Interviewer: The target is an AA1-like domain-containing protein from Bipolaris: MHFLTLTTLLATASAVPTLYQRSPVGHAEPILITDYSVRKTNGTIQNVNFHIHGFQARNVSCAAGPILSLPSEAVTCGASNYRFVLSPLNGTDPNQYDLSVYHQTGFASGKYATGTVPTYCVAGGLGPQDLQCNQIRQLGPYKLTLRS

The starting minibinder is: DDDDDDEEELRRLLRRLEEKYRRGAIDPEALAAQLRRLMQRPRNREIVRNFMFELGGAAFNRLMQ

Here is the predicted structure of the unmutated complex.
Amino acid sequence: MHFLTLTTLLATASAVPTLYQRSPVGHAEPILITDYSVRKTNGTIQNVNFHIHGFQARNVSCAAGPILSLPSEAVTCGASNYRFVLSPLNGTDPNQYDLSVYHQTGFASGKYATGTVPTYCVAGGLGPQDLQCNQIRQLGPYKLTLRS
Amino acid sequence: DDDDDDEEELRRLLRRLEEKYRRGAIDPEALAAQLRRLMQRPRNREIVRNFMFELGGAAFNRLMQ
Repeated sequence: MHFLTLTTLLATASAVPTLYQRSPVGHAEPILITDYSVRKTNGTIQNVNFHIHGFQARNVSCAAGPILSLPSEAVTCGASNYRFVLSPLNGTDPNQYDLSVYHQTGFASGKYATGTVPTYCVAGGLGPQDLQCNQIRQLGPYKLTLRS
Repeated sequence: DDDDDDEEELRRLLRRLEEKYRRGAIDPEALAAQLRRLMQRPRNREIVRNFMFELGGAAFNRLMQ
């Protein structure tokens, strides 16, 4: 047994064909992002919020308060094993960001993906420097496929 | 398996580095430099990237850009 904590379990329980059939090939984890929103004031992100859904994730709430620099620190989503990093989207719309999502499955072991959730921005009420940027609901949930 | 042994050895090193980092016994920029050197080997990149996400600090996020 070259795993004691688990990672090397190489799925001890997964020798069973049924478990193998239920898992995506290559251990990919499709997730859906919903309710993604960013509030900006004077070009500074005041908060970011979204939810993660998937077979292994049941409505996981992710949020951060003011983000003073980009790329951000990694933010843990509640009490889950999901984390995210917000990064600037180089050379494009200054109100769009790259969202990286990481699902830790063991020590230095996990799956991740990066994507840009489509949003539209409206005035937040304090003029052009106050923006609320919300996920475009008409496009449906945003899909990311987390991979090793 | 050769690959499993190499990965286990790398993870042991990273656990020691994490402990030093948590105790404040290693400068974050020095740790970032060491992680960058480890990533020069393509076989290490995935594990080291995962570790950087798990550490989470700003010094490591710059490496991933």

All structures and outcomes here are computed, not measured, and real binding may differ.

How would changing binder phenylalanine 53 to leucine, alanine 58 to proline and leucine 63 to valine affect engagement?

Designer: It strengthens predicted engagement, making this mutant the incumbent. Leu53 keeps the ring's contacts with target Tyr102 and Tyr112 but loses Val85 and Ser100. Pro58 settles against target Glu73 and may stiffen the start of the binder's fourth helix, while binder Val63 makes no lasting contact. Some hydrogen bonds disappear elsewhere, so the gain has no clear source.

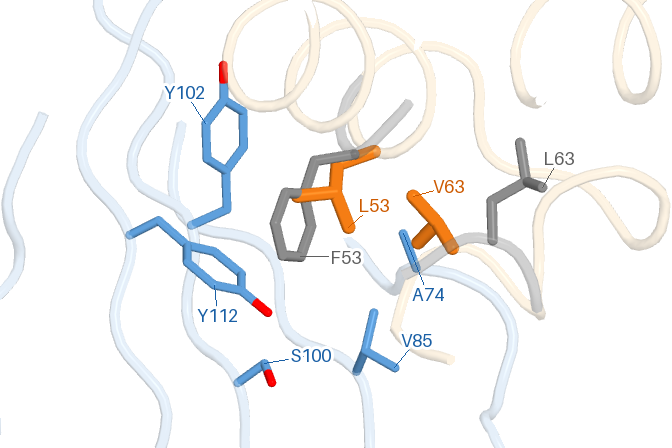
Phenylalanine 53 to leucine and leucine 63 to valine, old side chains gray and new orange, with target residues including Tyr102 and Tyr112 blue. Here and below, any dashes link polar atoms that lie close in one sampled model; the text goes by what most predictions agree on, which may be fewer bonds.

Interviewer: In what direction, if any, would leucine 14 to asparagine, glutamate 54 to proline and methionine 64 to aspartate move binding?

Designer: Sharply downward in the prediction, with a different pose. Pro54 loses glutamate's hydrogen bonds to target Tyr102 and Gln104, and may distort its helix. The other changes weaken hydrophobic contact with target Phe107 and remove it at Val85.

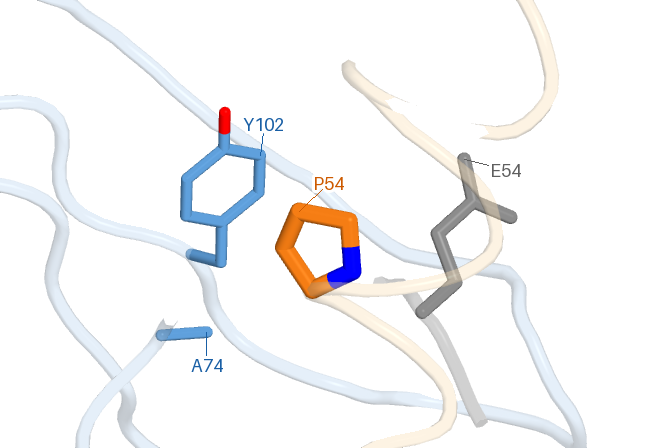
Glutamate 54 to proline with target Ala74 and Tyr102, the old binder overlaid on the new pose.

Interviewer: Should I expect arginine 11 to tyrosine, arginine 15 to aspartate and leucine 53 to valine to leave binding intact?

Designer: Expect it to worsen greatly, with no reliable placement. In the incumbent, both first-helix arginines lie against target Phe107, and binder Arg11 hydrogen-bonds to that loop's backbone. The replacements probably loosen this grip.

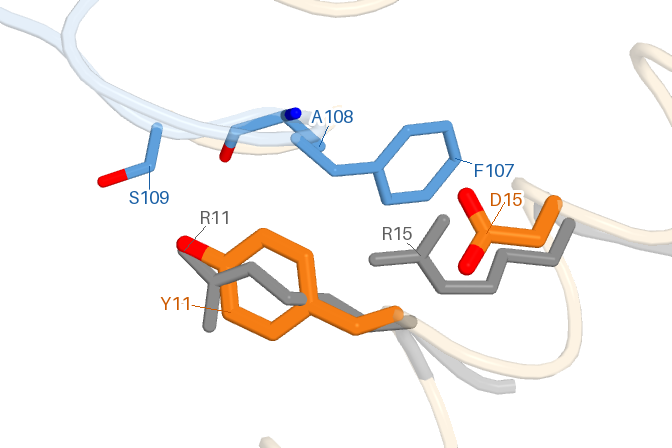
Arginine 11 to tyrosine and arginine 15 to aspartate near target Phe107, overlaid on the earlier pose.

Interviewer: Does the mutant with glutamate 18 to phenylalanine, glutamate 46 to threonine and arginine 49 to tryptophan enhance binding?

Designer: No, predicted binding falls steeply, and the pose is uncertain. The glutamates only graze the target, whereas binder Arg49 rests on target Tyr112. Tryptophan may fit poorly there, but its effect isn't isolated.

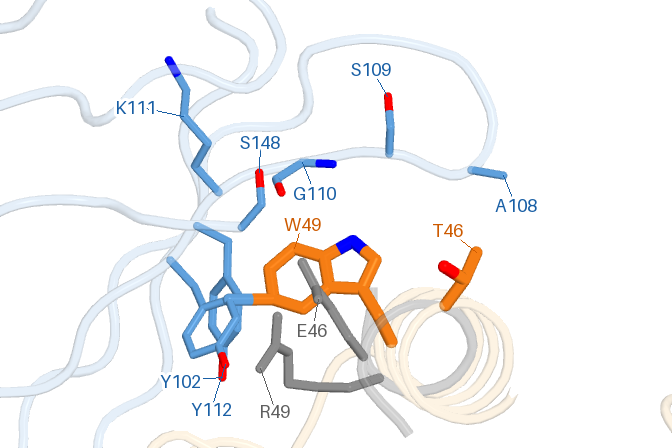
Arginine 49 to tryptophan and glutamate 46 to threonine with target Tyr112 and Ser148.

Interviewer: Give a verdict on glutamate 54 to aspartate, phenylalanine 60 to tyrosine and asparagine 61 to glutamine: tighter, looser or the same?

Designer: Tighter, as modelled, and this becomes the incumbent. The shorter Asp54 retains hydrogen bonds to target Tyr102 and Gln104, while its backbone bonds to target Arg83. On the fourth helix, Tyr60 gains contact with target Val85, and the longer Gln61 reaches target Ser69 with new hydrogen bonds. Any of these could contribute.

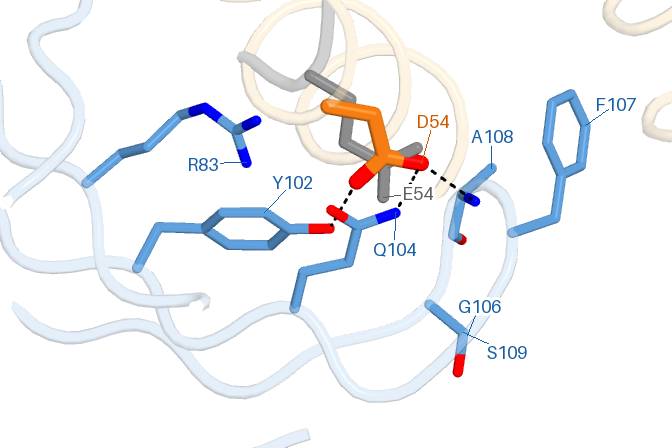
Glutamate 54 to aspartate with target Arg83, Tyr102 and Gln104.

Interviewer: True or false: phenylalanine 51 to tyrosine, aspartate 54 to serine and tyrosine 60 to tryptophan would boost affinity.

Designer: False; predicted affinity drops heavily. Both aromatics add contacts, but Ser54 loses hydrogen bonds to target Gln104 and the Ala108 backbone. A lone hydroxyl probably cannot replace the carboxylate's network.

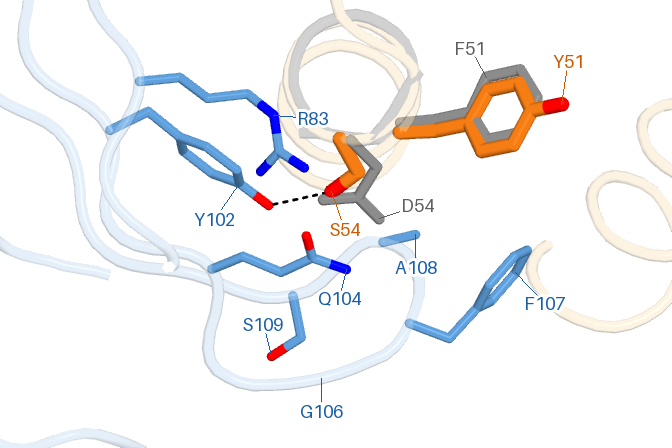
Aspartate 54 to serine and phenylalanine 51 to tyrosine with target Gln104 and Phe107.

Interviewer: How would valine 48 to isoleucine, arginine 49 to phenylalanine and aspartate 54 to tyrosine change engagement?

Designer: They greatly weaken modelled engagement. Position 48 stays off the interface, and Phe49 still meets target Tyr112. Tyr54 reaches target Phe107 but gives up aspartate's side-chain hydrogen bonds, probably a poor trade.

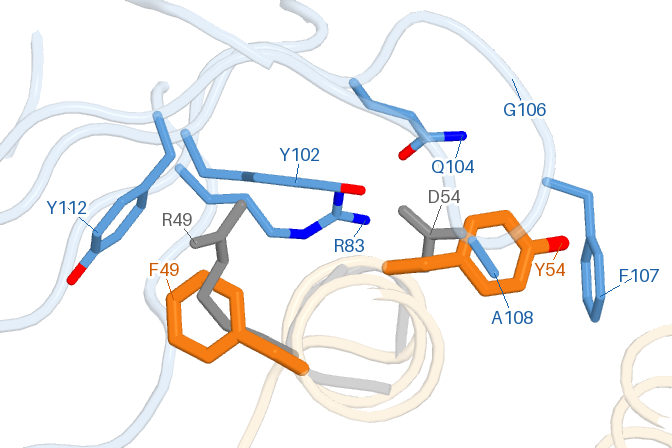
Aspartate 54 to tyrosine and arginine 49 to phenylalanine with target Phe107 and Tyr112.

Interviewer: Which way, if any, would arginine 15 to glutamine, glutamate 18 to methionine and glutamine 65 to arginine move binding?

Designer: Far downward, by prediction. Positions 15 and 18 keep similar contact with target Phe107, and position 65 loses only a glancing touch on target Pro71. Binder Asn50 loses its hydrogen bond to target Ala108, but the contacts don't fully explain so large a drop.

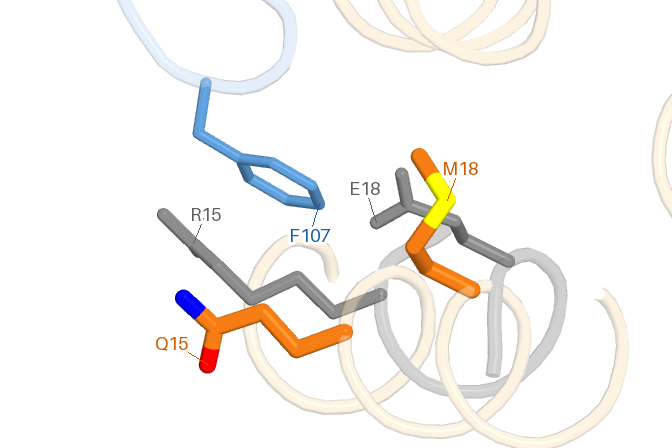
Arginine 15 to glutamine and glutamate 18 to methionine with target Phe107.

Interviewer: Should leucine 53 to methionine, aspartate 54 to tryptophan and methionine 64 to leucine leave binding intact, or change it?

Designer: Change it, much for the worse, in the prediction. The pose shifts, Met53 loses target Tyr112, and Leu64 has no stable contact. Trp54 leans on target Phe107 without bonding to Tyr102 or Gln104, suggesting that bulk cannot replace polar pairing.

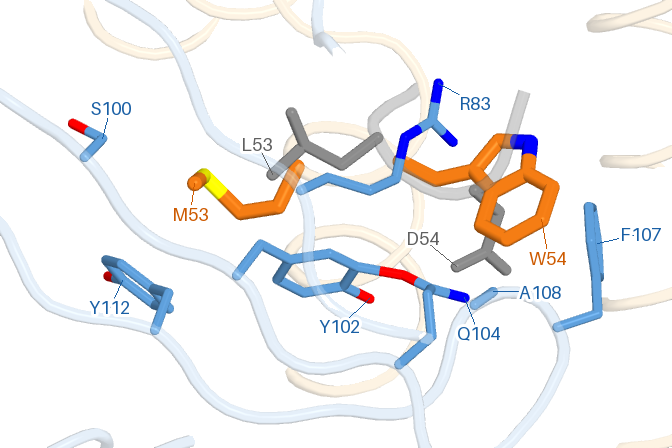
Aspartate 54 to tryptophan and leucine 53 to methionine with target Tyr102 and Phe107.

Interviewer: Do arginine 11 to phenylalanine, leucine 53 to glycine and glycine 57 to tyrosine enhance binding?

Designer: No, they severely reduce predicted binding, leaving no trustworthy pose. Phenylalanine lacks arginine's hydrogen-bond donors, and Gly53 has no side chain to cover the target's tyrosines. Tyr57 may disturb the binder loop that bonds to target Ala74.

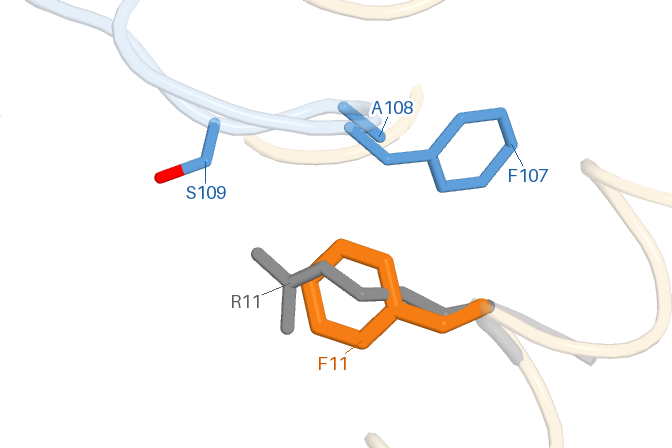
Arginine 11 to phenylalanine near target Phe107 and Ala108, overlaid on the earlier pose.

Interviewer: Your verdict on arginine 11 to histidine, arginine 49 to tyrosine and glutamine 65 to glutamate?

Designer: Much looser, as computed, with the placement unresolved. His11 may be too short to reach the backbone of target Phe107 and Ala108. The other changes could disturb contact with target Tyr112 and, marginally, Pro71.

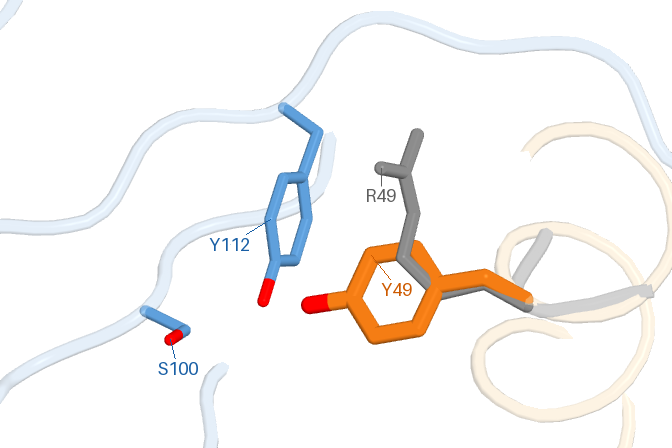
Arginine 49 to tyrosine near target Ser100 and Tyr112, overlaid on the earlier pose.

Interviewer: True or false: arginine 49 to leucine, aspartate 54 to tyrosine and glycine 57 to lysine would raise affinity.

Designer: False; expected affinity plunges, and no dependable pose emerges. The binder loses its hydrogen-bonding carboxylate, and lysine may resist the loop shape that glycine allows beside target Ala74.

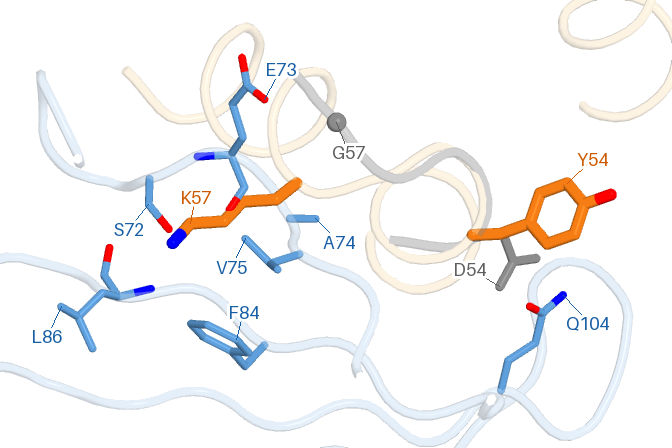
Aspartate 54 to tyrosine and glycine 57 to lysine near target Ala74 and Gln104, overlaid on the earlier pose.

Interviewer: How would arginine 11 to tyrosine, asparagine 50 to valine and glutamine 61 to histidine affect engagement?

Designer: They weaken predicted engagement drastically, leaving the pose in doubt. The original residues all form hydrogen bonds, Arg11 and Asn50 to target Ala108 and Gln61 to target Ser69. Valine's side chain cannot form any, and the rings may misplace theirs.

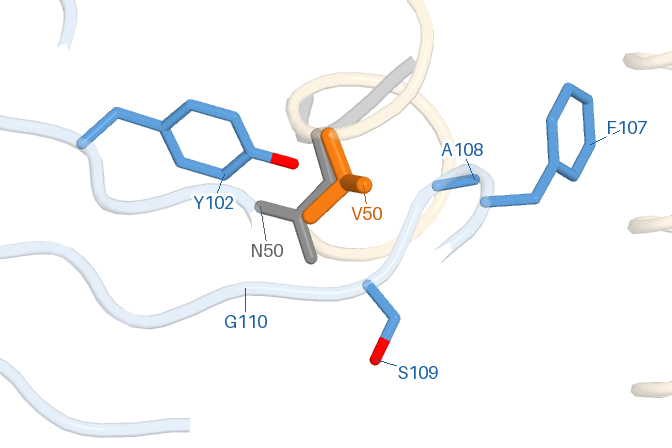
Asparagine 50 to valine near target Tyr102 and Ala108, overlaid on the earlier pose.

Interviewer: In what direction, if any, would aspartate 4 to glutamate, glutamine 34 to glutamate and proline 58 to glycine move binding?

Designer: Predicted binding stays about level, so the incumbent remains. Positions 4 and 34 lie off the interface. Gly58 only brushes target Glu73, suggesting that proline's closer contact is dispensable.

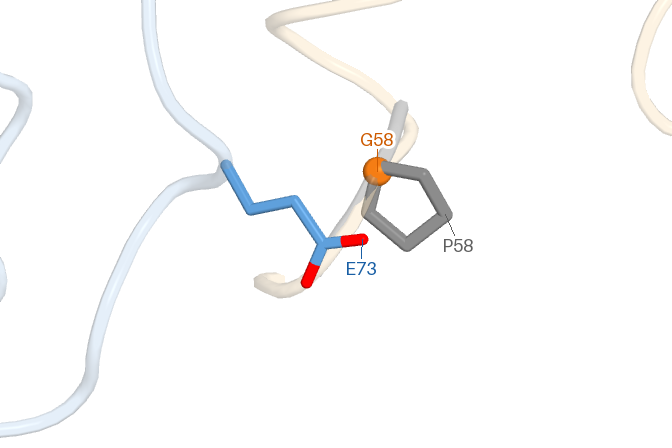
Proline 58 to glycine with target Glu73.

Interviewer: Should I expect arginine 11 to isoleucine, arginine 49 to tyrosine and aspartate 54 to methionine to leave binding intact?

Designer: Expect a large loss. Ile11 and Met54 touch target Phe107, and Tyr49 meets target Tyr112, but the side-chain hydrogen bonds from positions 11 and 54 vanish. Hydrophobic contact alone seems insufficient.

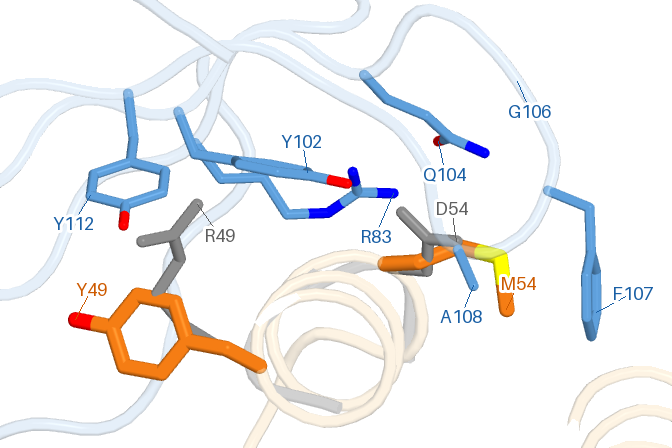
Aspartate 54 to methionine and arginine 49 to tyrosine with target Phe107 and Tyr112.

Interviewer: Do isoleucine 47 to valine, asparagine 50 to aspartate and tyrosine 60 to leucine enhance binding?

Designer: No, computed binding is far weaker, without a convincing pose. Asp50 lacks the amide donor that probably bonds to target Ala108's backbone. The other changes shrink side chains that skim target Ala108 and rest on Val85.

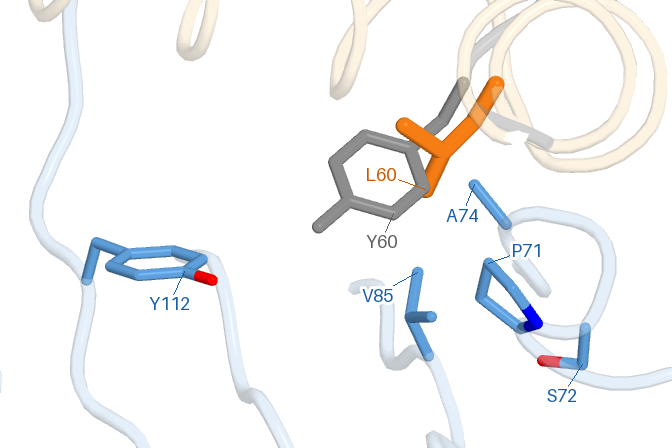
Tyrosine 60 to leucine near target Pro71 and Val85, overlaid on the earlier pose.

Interviewer: Which design comes out best, and what does this target want?

Designer: The predictions favor the fifth mutant, carrying Leu53, Asp54, Pro58, Tyr60, Gln61 and Val63: DDDDDDEEELRRLLRRLEEKYRRGAIDPEALAAQLRRLMQRPRNREIVRNFMLDLGGPAYQRVMQ

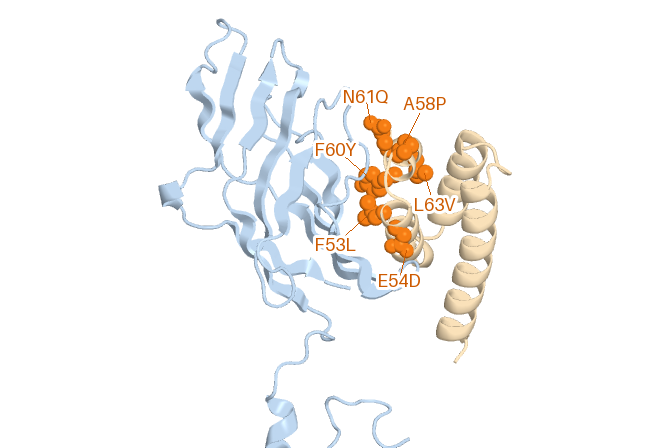
The final complex, target pale blue and binder pale orange, with side chains changed from the start as orange spheres.

At the center, they favor a carboxylate at binder position 54, facing target Tyr102 and Gln104, and an amide at 50 for the target's Ala108 backbone. Binder Arg11, Leu14, Arg15 and Phe51 surround target Phe107, with the first also supplying hydrogen bonds. Binder Arg49's long chain, hydrophobic Leu53 and aromatic Tyr60 cover the target's strands, while binder Gly57 and Gln61 hydrogen-bond to the target loop spanning Ser69 to Ala74.

They disfavor trading the polar side chains at binder positions 11, 50 and 54 for hydrophobic or aromatic ones, even where contact remains. Because every mutant combines changes, each single-position preference is an inference.